The target was 2,3-bisphosphoglycerate-dependent phosphoglycerate mutase from Paenibacillaceae.

Target sequence: MKQIYFVRHCKAIDQEPEARLTEEGIRQALELAEFLKNKNIEYIISSPFERAIHTIKPLSKMIPCEIHIDNRLQERILSRAPLDNWMEILEQSYVNYELKLDGGDSSTEAVERGMSVVREMIARPEKSICVVTHGALLSLLIRQFNKEFGFEDWKKLSNPDVYKLEIQGDQAFIERVWKPWSGPK

Starting minibinder sequence: RSSSSSDDDDAYREVLRQYQLLLSLIQRRYDDDDDDDDDEAFLALIELWRKHRPEIEAYFSGEEVFSR

Predicted complex (target, then binder):
Amino acid sequence: MKQIYFVRHCKAIDQEPEARLTEEGIRQALELAEFLKNKNIEYIISSPFERAIHTIKPLSKMIPCEIHIDNRLQERILSRAPLDNWMEILEQSYVNYELKLDGGDSSTEAVERGMSVVREMIARPEKSICVVTHGALLSLLIRQFNKEFGFEDWKKLSNPDVYKLEIQGDQAFIERVWKPWSGPK
Amino acid sequence: RSSSSSDDDDAYREVLRQYQLLLSLIQRRYDDDDDDDDDEAFLALIELWRKHRPEIEAYFSGEEVFSR
């Protein structure tokens, strides 16, 4: 039986690739490590963005396990240019997978790159794997295993969030396994 | 404010301050990429956090929330 833990990064200061975790984000990363330390994680792969790497760094040192970086796990890009209506566009992208703005990816393209990683992780010998990414991409990956997961569910994702994919033969099951902490500090 | 309530508030703020200091020390270690000694220091700080986490959590959660 294969298990893949999908992790949305902890609270960050900003959306820039080099943006760091907040102090609350550091607390969240420590709590995340306590949650994951007994899940027998043998392989960690992460978005190259600082907030993703820093989310999983406490776990990586604790168990220990190297963090492997993969650009395919970067956040979804809706448009090269800032969008005033980005949330409306994101919502539409769950219905029209081919919706694509200049410099952005369509949902089809985002799923292709994210699922190429997931398929590689399924093929690996490790039985328990951790995949660290971002909210919009995570929602599309979850949707590949639960077609009911859409825009309203994306809005309910927390920082961090953890979904466990279990693969047993030809059966796959995905479920949320994280409970958000009460209040920020 | 009553002195008993004031003393509890002071203890709460001190625990919060120590916890935030510990988090900031942990955060500074994130930038140490390639040294086993830096990993040891990072793990030592995480272990200190783990050791005191139940006490800190109890202090900030139900009892502290209702007393604030």

Every structure here was a computed model of binder and target, and every outcome a prediction drawn from those models rather than a measurement.

Step 1 mutated the binder from R to I at position 53, in helix 2, where the arginine had rested against target E31 and formed a salt bridge with it. The modelled interface deteriorated sharply, and the binder could no longer be placed reliably. Isoleucine is short and uncharged, so losing the charge pair was a likely cause. The starting sequence remained the working design.

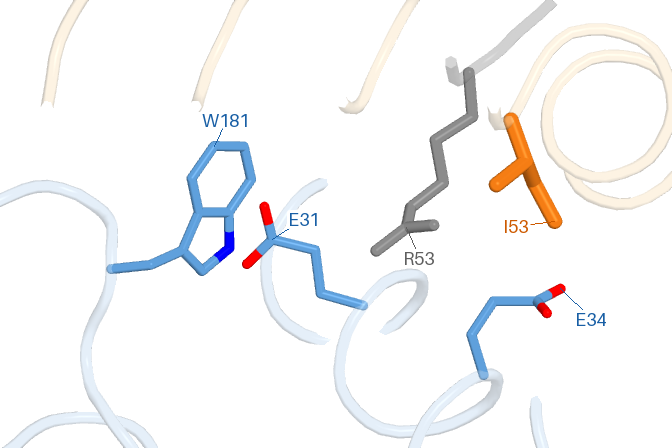
R to I at position 53 near target E31, E34 and W181, with the old side chain gray, the new one orange and target residues blue. In every panel, a dashed line is a polar contact in that particular model; a bond that most other predictions lack is treated as absent in the text.

Step 2 combined Q to E at position 27, D to E at position 31 and R to M at position 53. Binder Q27 had hydrogen-bonded to the backbone of target L21 and touched target I26, while binder D31 and R53 had paired with target R20 and E31, respectively. The variant badly underperformed in silico, gave no dependable binding mode and was dropped. Removing the charge at position 53 may again have mattered, but the mutations could not be separated.

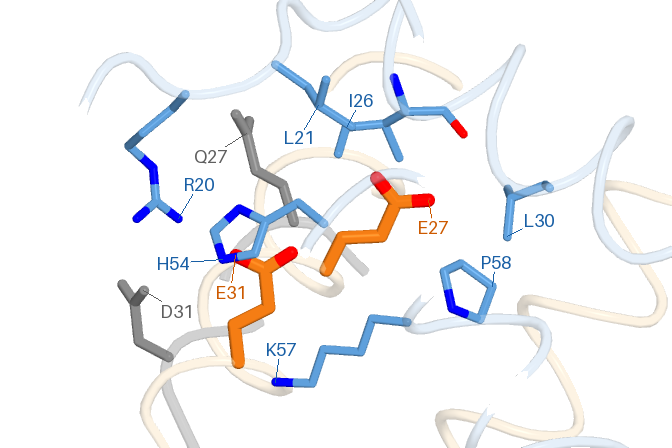
Q to E at position 27 and D to E at position 31, laid onto the earlier pose near target R20, L21 and I26.

Step 3 changed L to D at position 43, in helix 2, where the leucine had lain against target K61. The modelled interface improved greatly, and this became the working design. D43 kept the contact and added a salt bridge to K61, suggesting that an acid suited this lysine-rich patch. The pose also shifted: binder D39 paired with target K57, binder L23 met target I26, and binder D38 approached the like-charged target E50. Binder Y19 lost its packing against target R27, and binder Y30 lost its contact with target I26 and its hydrogen bond to the target H54 backbone.

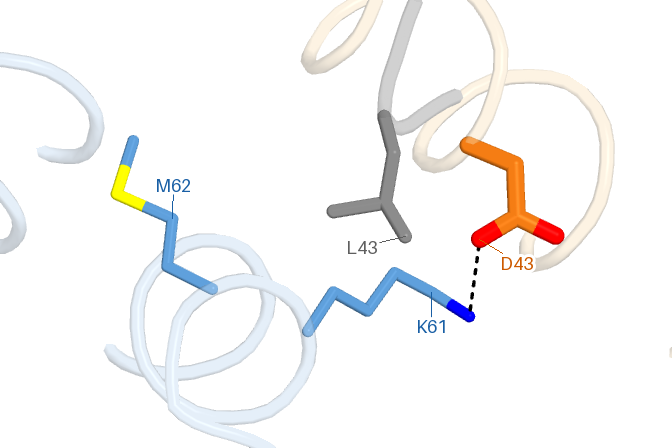
L to D at position 43, with target K61 and M62.

Step 4 tried R to D at position 53. In the shifted pose, the arginine had formed a salt bridge with target E34, close to the positive target K37. A large deterioration of the modelled interface followed, with no trustworthy placement, and the arginine stayed. As with isoleucine and methionine, the long positive side chain was gone, and aspartate may also have been repelled by the target's glutamates.

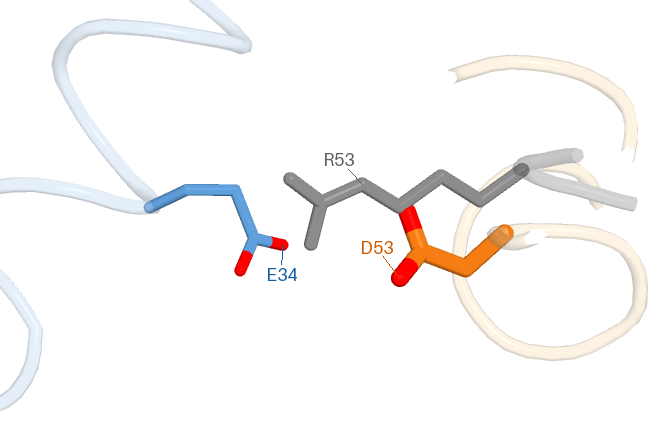
R to D at position 53, with target E34.

Step 5 brought together Y to F at position 19, R to M at position 29 and F to Y at position 42. Binder Y19 had grazed target R27 and L30, binder R29 had sat near the like-charged target R20, and binder F42 had nestled against target H54, K57, P58 and K61. Performance in silico was essentially unchanged, so none was kept. F19 and M29 made no lasting contact, while Y42 stayed in much the same patch and hydrogen-bonded to target H54. Binder Y59 and F60 reached target E23, but binder R53 let go of target E34, so gains and losses may have cancelled.

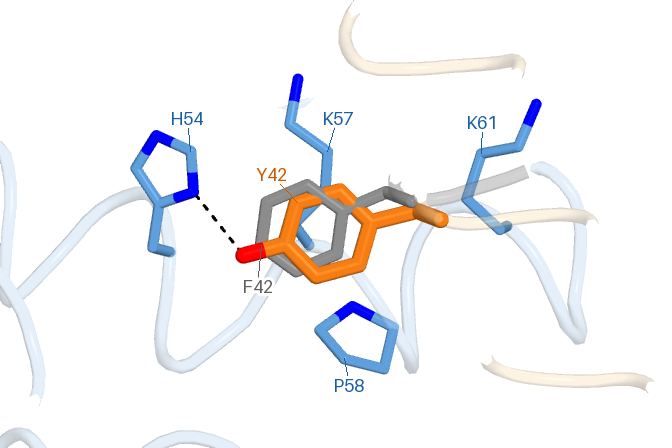
F to Y at position 42, with target H54, K57, P58 and K61.

Step 6 introduced Y to D at position 19, R to E at position 29 and D to W at position 43. Binder Y19 and R29 had been only loosely engaged, whereas D43 had held its salt bridge to target K61. The modelled interface deteriorated severely, leaving no reliable pose, and the variant was discarded. Replacing that acid with a bulky ring was a plausible cause, although the other mutations could have contributed.

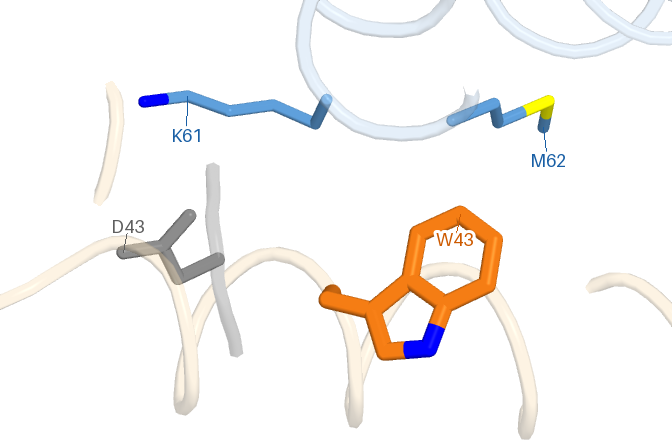
D to W at position 43, with target K61 and M62.

Step 7 changed E to V at position 63, a loop residue with no persistent target contact. The variant performed on a par with the working design in silico and was not adopted. Valine made no steady contact either, which probably explained the indifference.

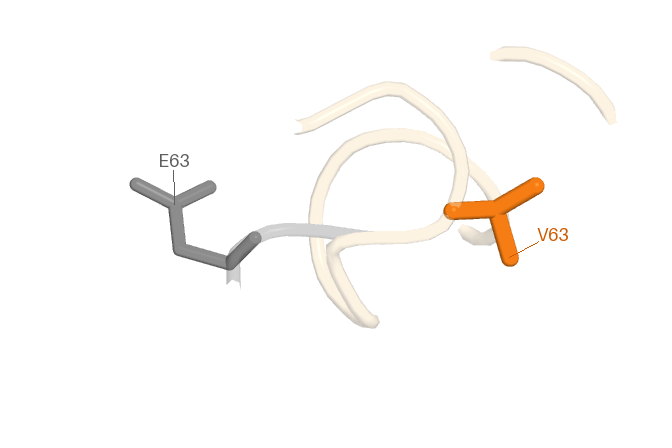
E to V at position 63, with the old binder laid onto the new pose and no target residue close enough to draw.

Step 8 combined L to F at position 25, L to F at position 45 and S to D at position 61. Of these binder residues, only L45 had steadily touched the target, at L30. The combination underperformed by a wide margin in silico and was set aside. With no credible pose the cause stayed open, though larger rings might have crowded the interface or the binder's own helices.

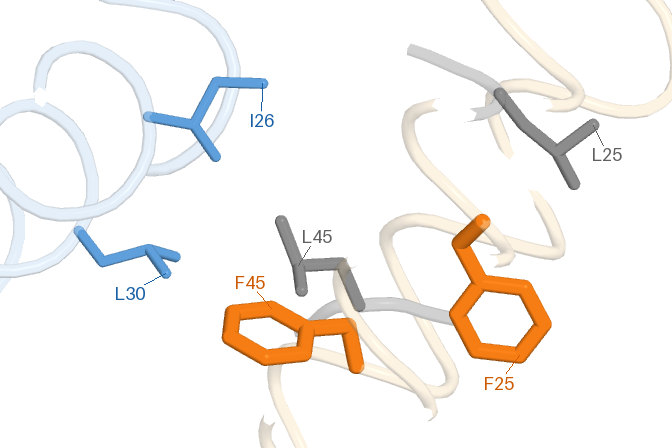
L to F at positions 45 and 25, with target I26 and L30.

Step 9 mutated Q to S at position 27, in helix 1. By then the glutamine only brushed target I13, R20, L21, T22, E23 and I26. The modelled interface improved, and S27 entered the working design. It hydrogen-bonded to the backbone of target L21, while binder Y19 settled against target R27 and L30 and binder L23 against target R27. The smaller side chain probably let helix 1 sit more snugly.

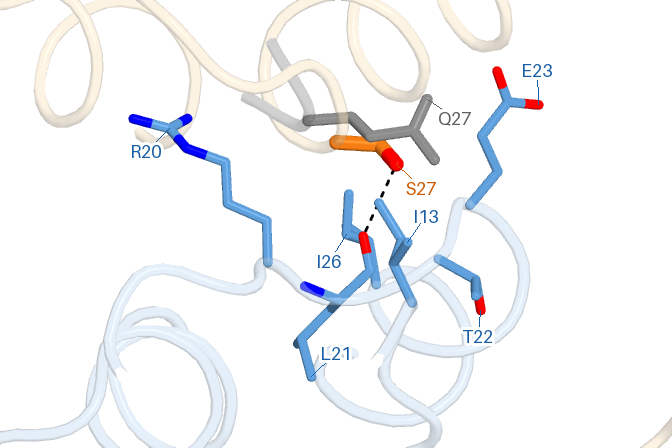
Q to S at position 27, with target I13, R20, L21, T22, E23 and I26.

Step 10 tested S to A at position 67, in the binder's tail, which had no stable contact there. Little changed in silico, and the serine stayed. A67 was equally detached, and a new contact between binder R29 and target R20 brought no evident benefit.

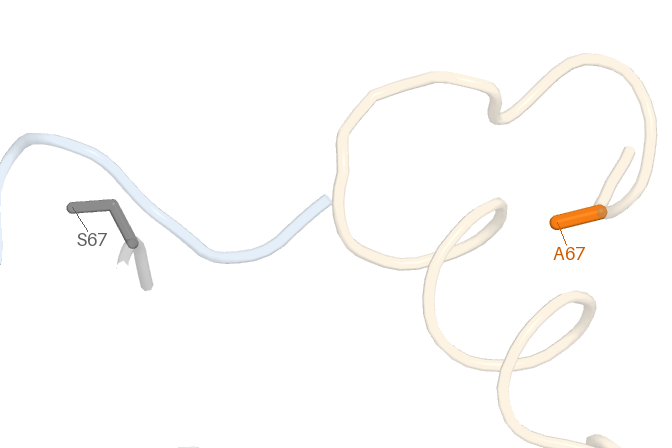
S to A at position 67, with the old binder laid onto the new pose and no target residue in drawing range.

Step 11 changed D to L at position 38, where the aspartate had paired with target R20 while lying near the negative target E50. The modelled interface neither improved nor deteriorated, and D38 was retained. L38 leaned on target R20, and binder S27 traded its hydrogen bond for contact with target T22. Removing an attraction and a repulsion together may have balanced out.

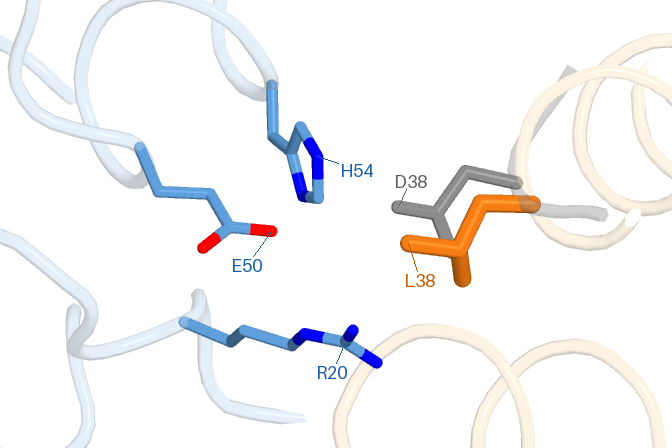
D to L at position 38, with target R20, E50 and H54.

Step 12 made the mutations R to Y at position 29, D to W at position 39 and R to K at position 68. Binder R29 had formed a salt bridge with target E16, binder D39 had bridged target K57 and K61, and binder R68 had been free. The variant heavily underperformed in silico, could not be positioned with confidence and was dropped. Losing the acid between the lysines seemed the likeliest cause, though it was not isolated.

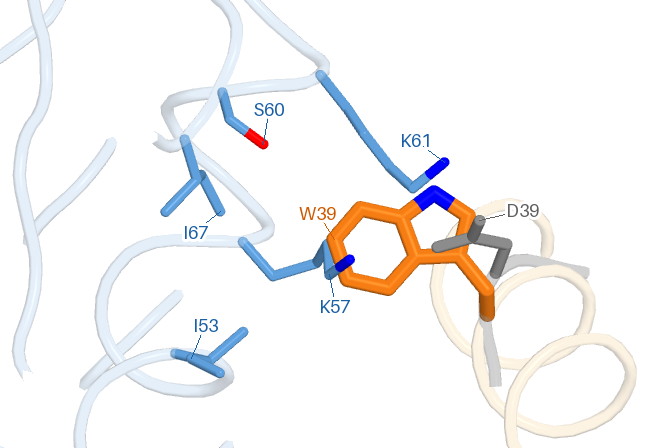
D to W at position 39, laid onto the earlier pose near target I53, K57, S60 and K61.

Step 13 combined R to M at position 29, S to A at position 67 and R to Q at position 68. Only R29 had engaged the target, through E16. The modelled interface deteriorated, so the working design stood. M29 lay against target I13 instead. The lost salt bridge might have mattered, but an effect of the tail mutations could not be excluded.

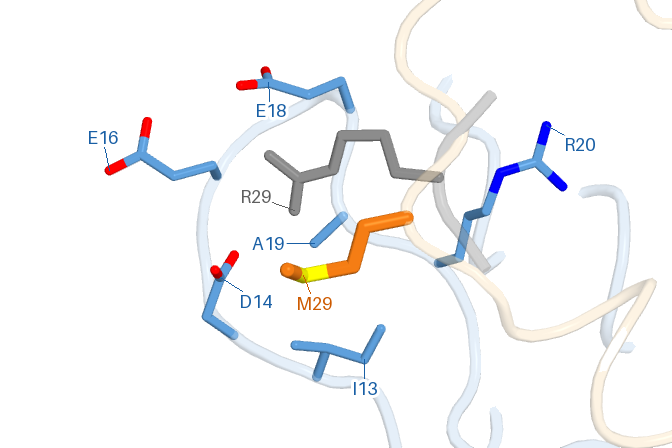
R to M at position 29, with target I13, D14, E16 and R20.

Step 14 introduced R to Q at position 50, E to R at position 57 and F to Y at position 60, all in helix 2. Binder R50 had skimmed target M62, binder E57 had lacked a steady partner, and binder F60 had rested on target R27. This variant outperformed the working design in silico and replaced it. Q50 and Y60 kept their predecessors' contacts, while R57 formed a salt bridge with target E31 despite the nearby target K185. The charge reversal was a plausible explanation, but it was never tested alone.

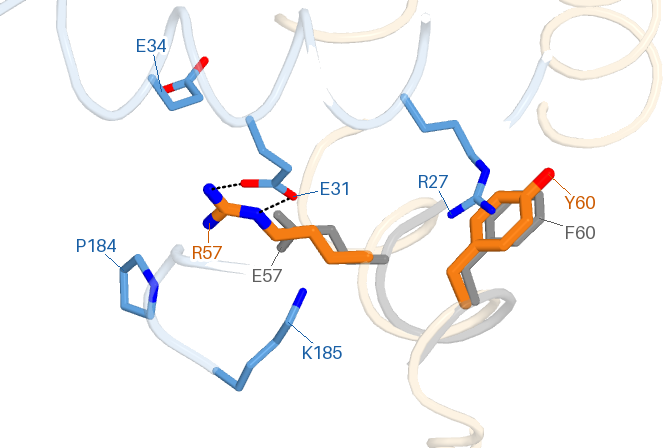
E to R at position 57 and F to Y at position 60, with target R27, E31, E34 and K185.

Step 15 tried E to A at position 14, Y to S at position 30 and D to P at position 31. None of these binder residues was in steady contact at this stage. The modelled interface held level, and the mutations were not carried forward. Their replacements also stayed off the target, suggesting that the early contacts of Y30 and D31 had become dispensable.

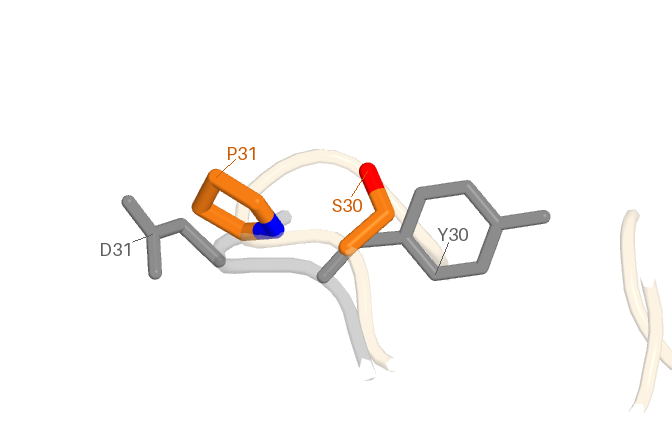
Y to S at position 30 and D to P at position 31, with no target residue near enough to draw.

Step 16 made R to M at position 29 by itself, when the arginine was paired with target D14. The result in silico was about even, and R29 stayed. M29 only grazed target R20, and binder R28 lost its backbone hydrogen bond to that residue. The salt bridge thus appeared expendable here, so the decline in step 13 may have reflected the tail mutations or the different background.

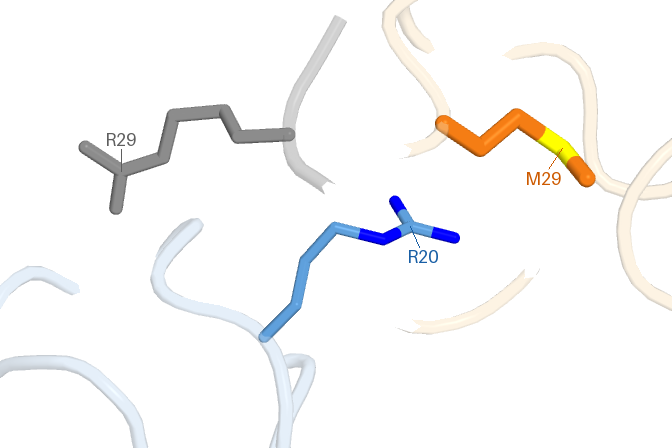
R to M at position 29 near target R20, with the old binder laid onto the new pose.

Step 17 isolated D to P at position 31, where the binder's aspartate had no regular partner. No real change appeared in the modelled interface, and the mutation was left out. P31 found no partner either, and the loop seemed to tolerate its stiffer backbone.

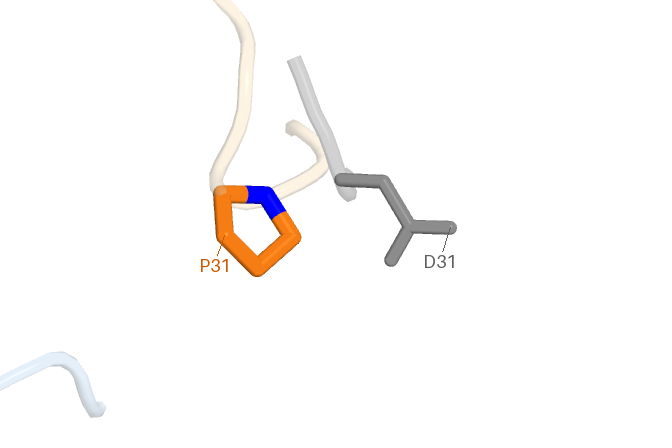
D to P at position 31, with no target residue close enough to show.

Step 18 changed Y to F at position 19, whose ring had lain across target R27 and L30. The variant roughly matched the working design in silico, and Y19 was retained. F19 made the same contacts, implying that the hydroxyl contributed little.

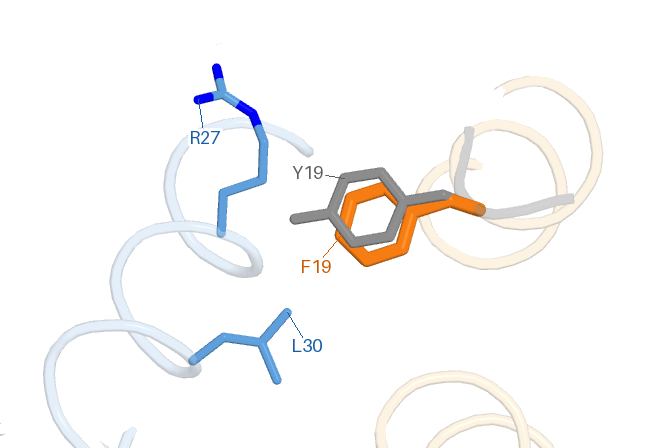
Y to F at position 19, with target R27 and L30.

The best design overall was the working design from step 14, which far outperformed the start in silico and had a confidently predicted interface. It carried L to D at position 43, Q to S at position 27, R to Q at position 50, E to R at position 57 and F to Y at position 60.

Final sequence: RSSSSSDDDDAYREVLRQYQLLLSLISRRYDDDDDDDDDEAFDALIELWQKHRPEIRAYYSGEEVFSR

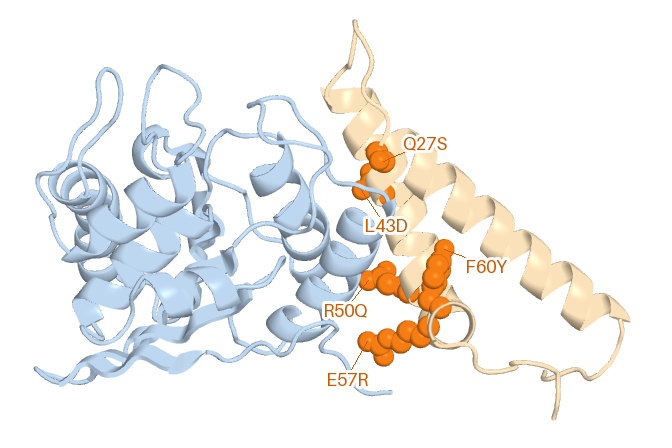
The whole final complex, with the target pale blue, the binder pale orange and side chains that differ from the start as orange spheres.

The predictions favored a binder whose helix 2 matched the target's charges: acids at binder positions 39 and 43 facing target K57 and K61, and arginines at binder positions 53 and 57 facing target E34 and E31. The evidence was firmest for D43 and R53, which were tested by single mutations. On helix 1, they favored a small polar residue at position 27, beside the backbone of target L21.

Around these sites, the models relied on nonpolar and aromatic side chains, most of them never varied alone. Binder F42 and I46 covered the area around target P58, binder L45 and W49 met target L30, and binder Y19, L23, I26 and Y60 lined the stretch around target I26 and R27. Either tyrosine or phenylalanine served at position 19, and the substitutions tried at binder positions 30, 38 and 63 made little difference.

The predictions argued most clearly against removing the arginine at position 53. Less certainly, because other mutations came with them, they also disfavored tryptophan in place of the acids at positions 39 and 43, and phenylalanine in place of the leucines at positions 25 and 45.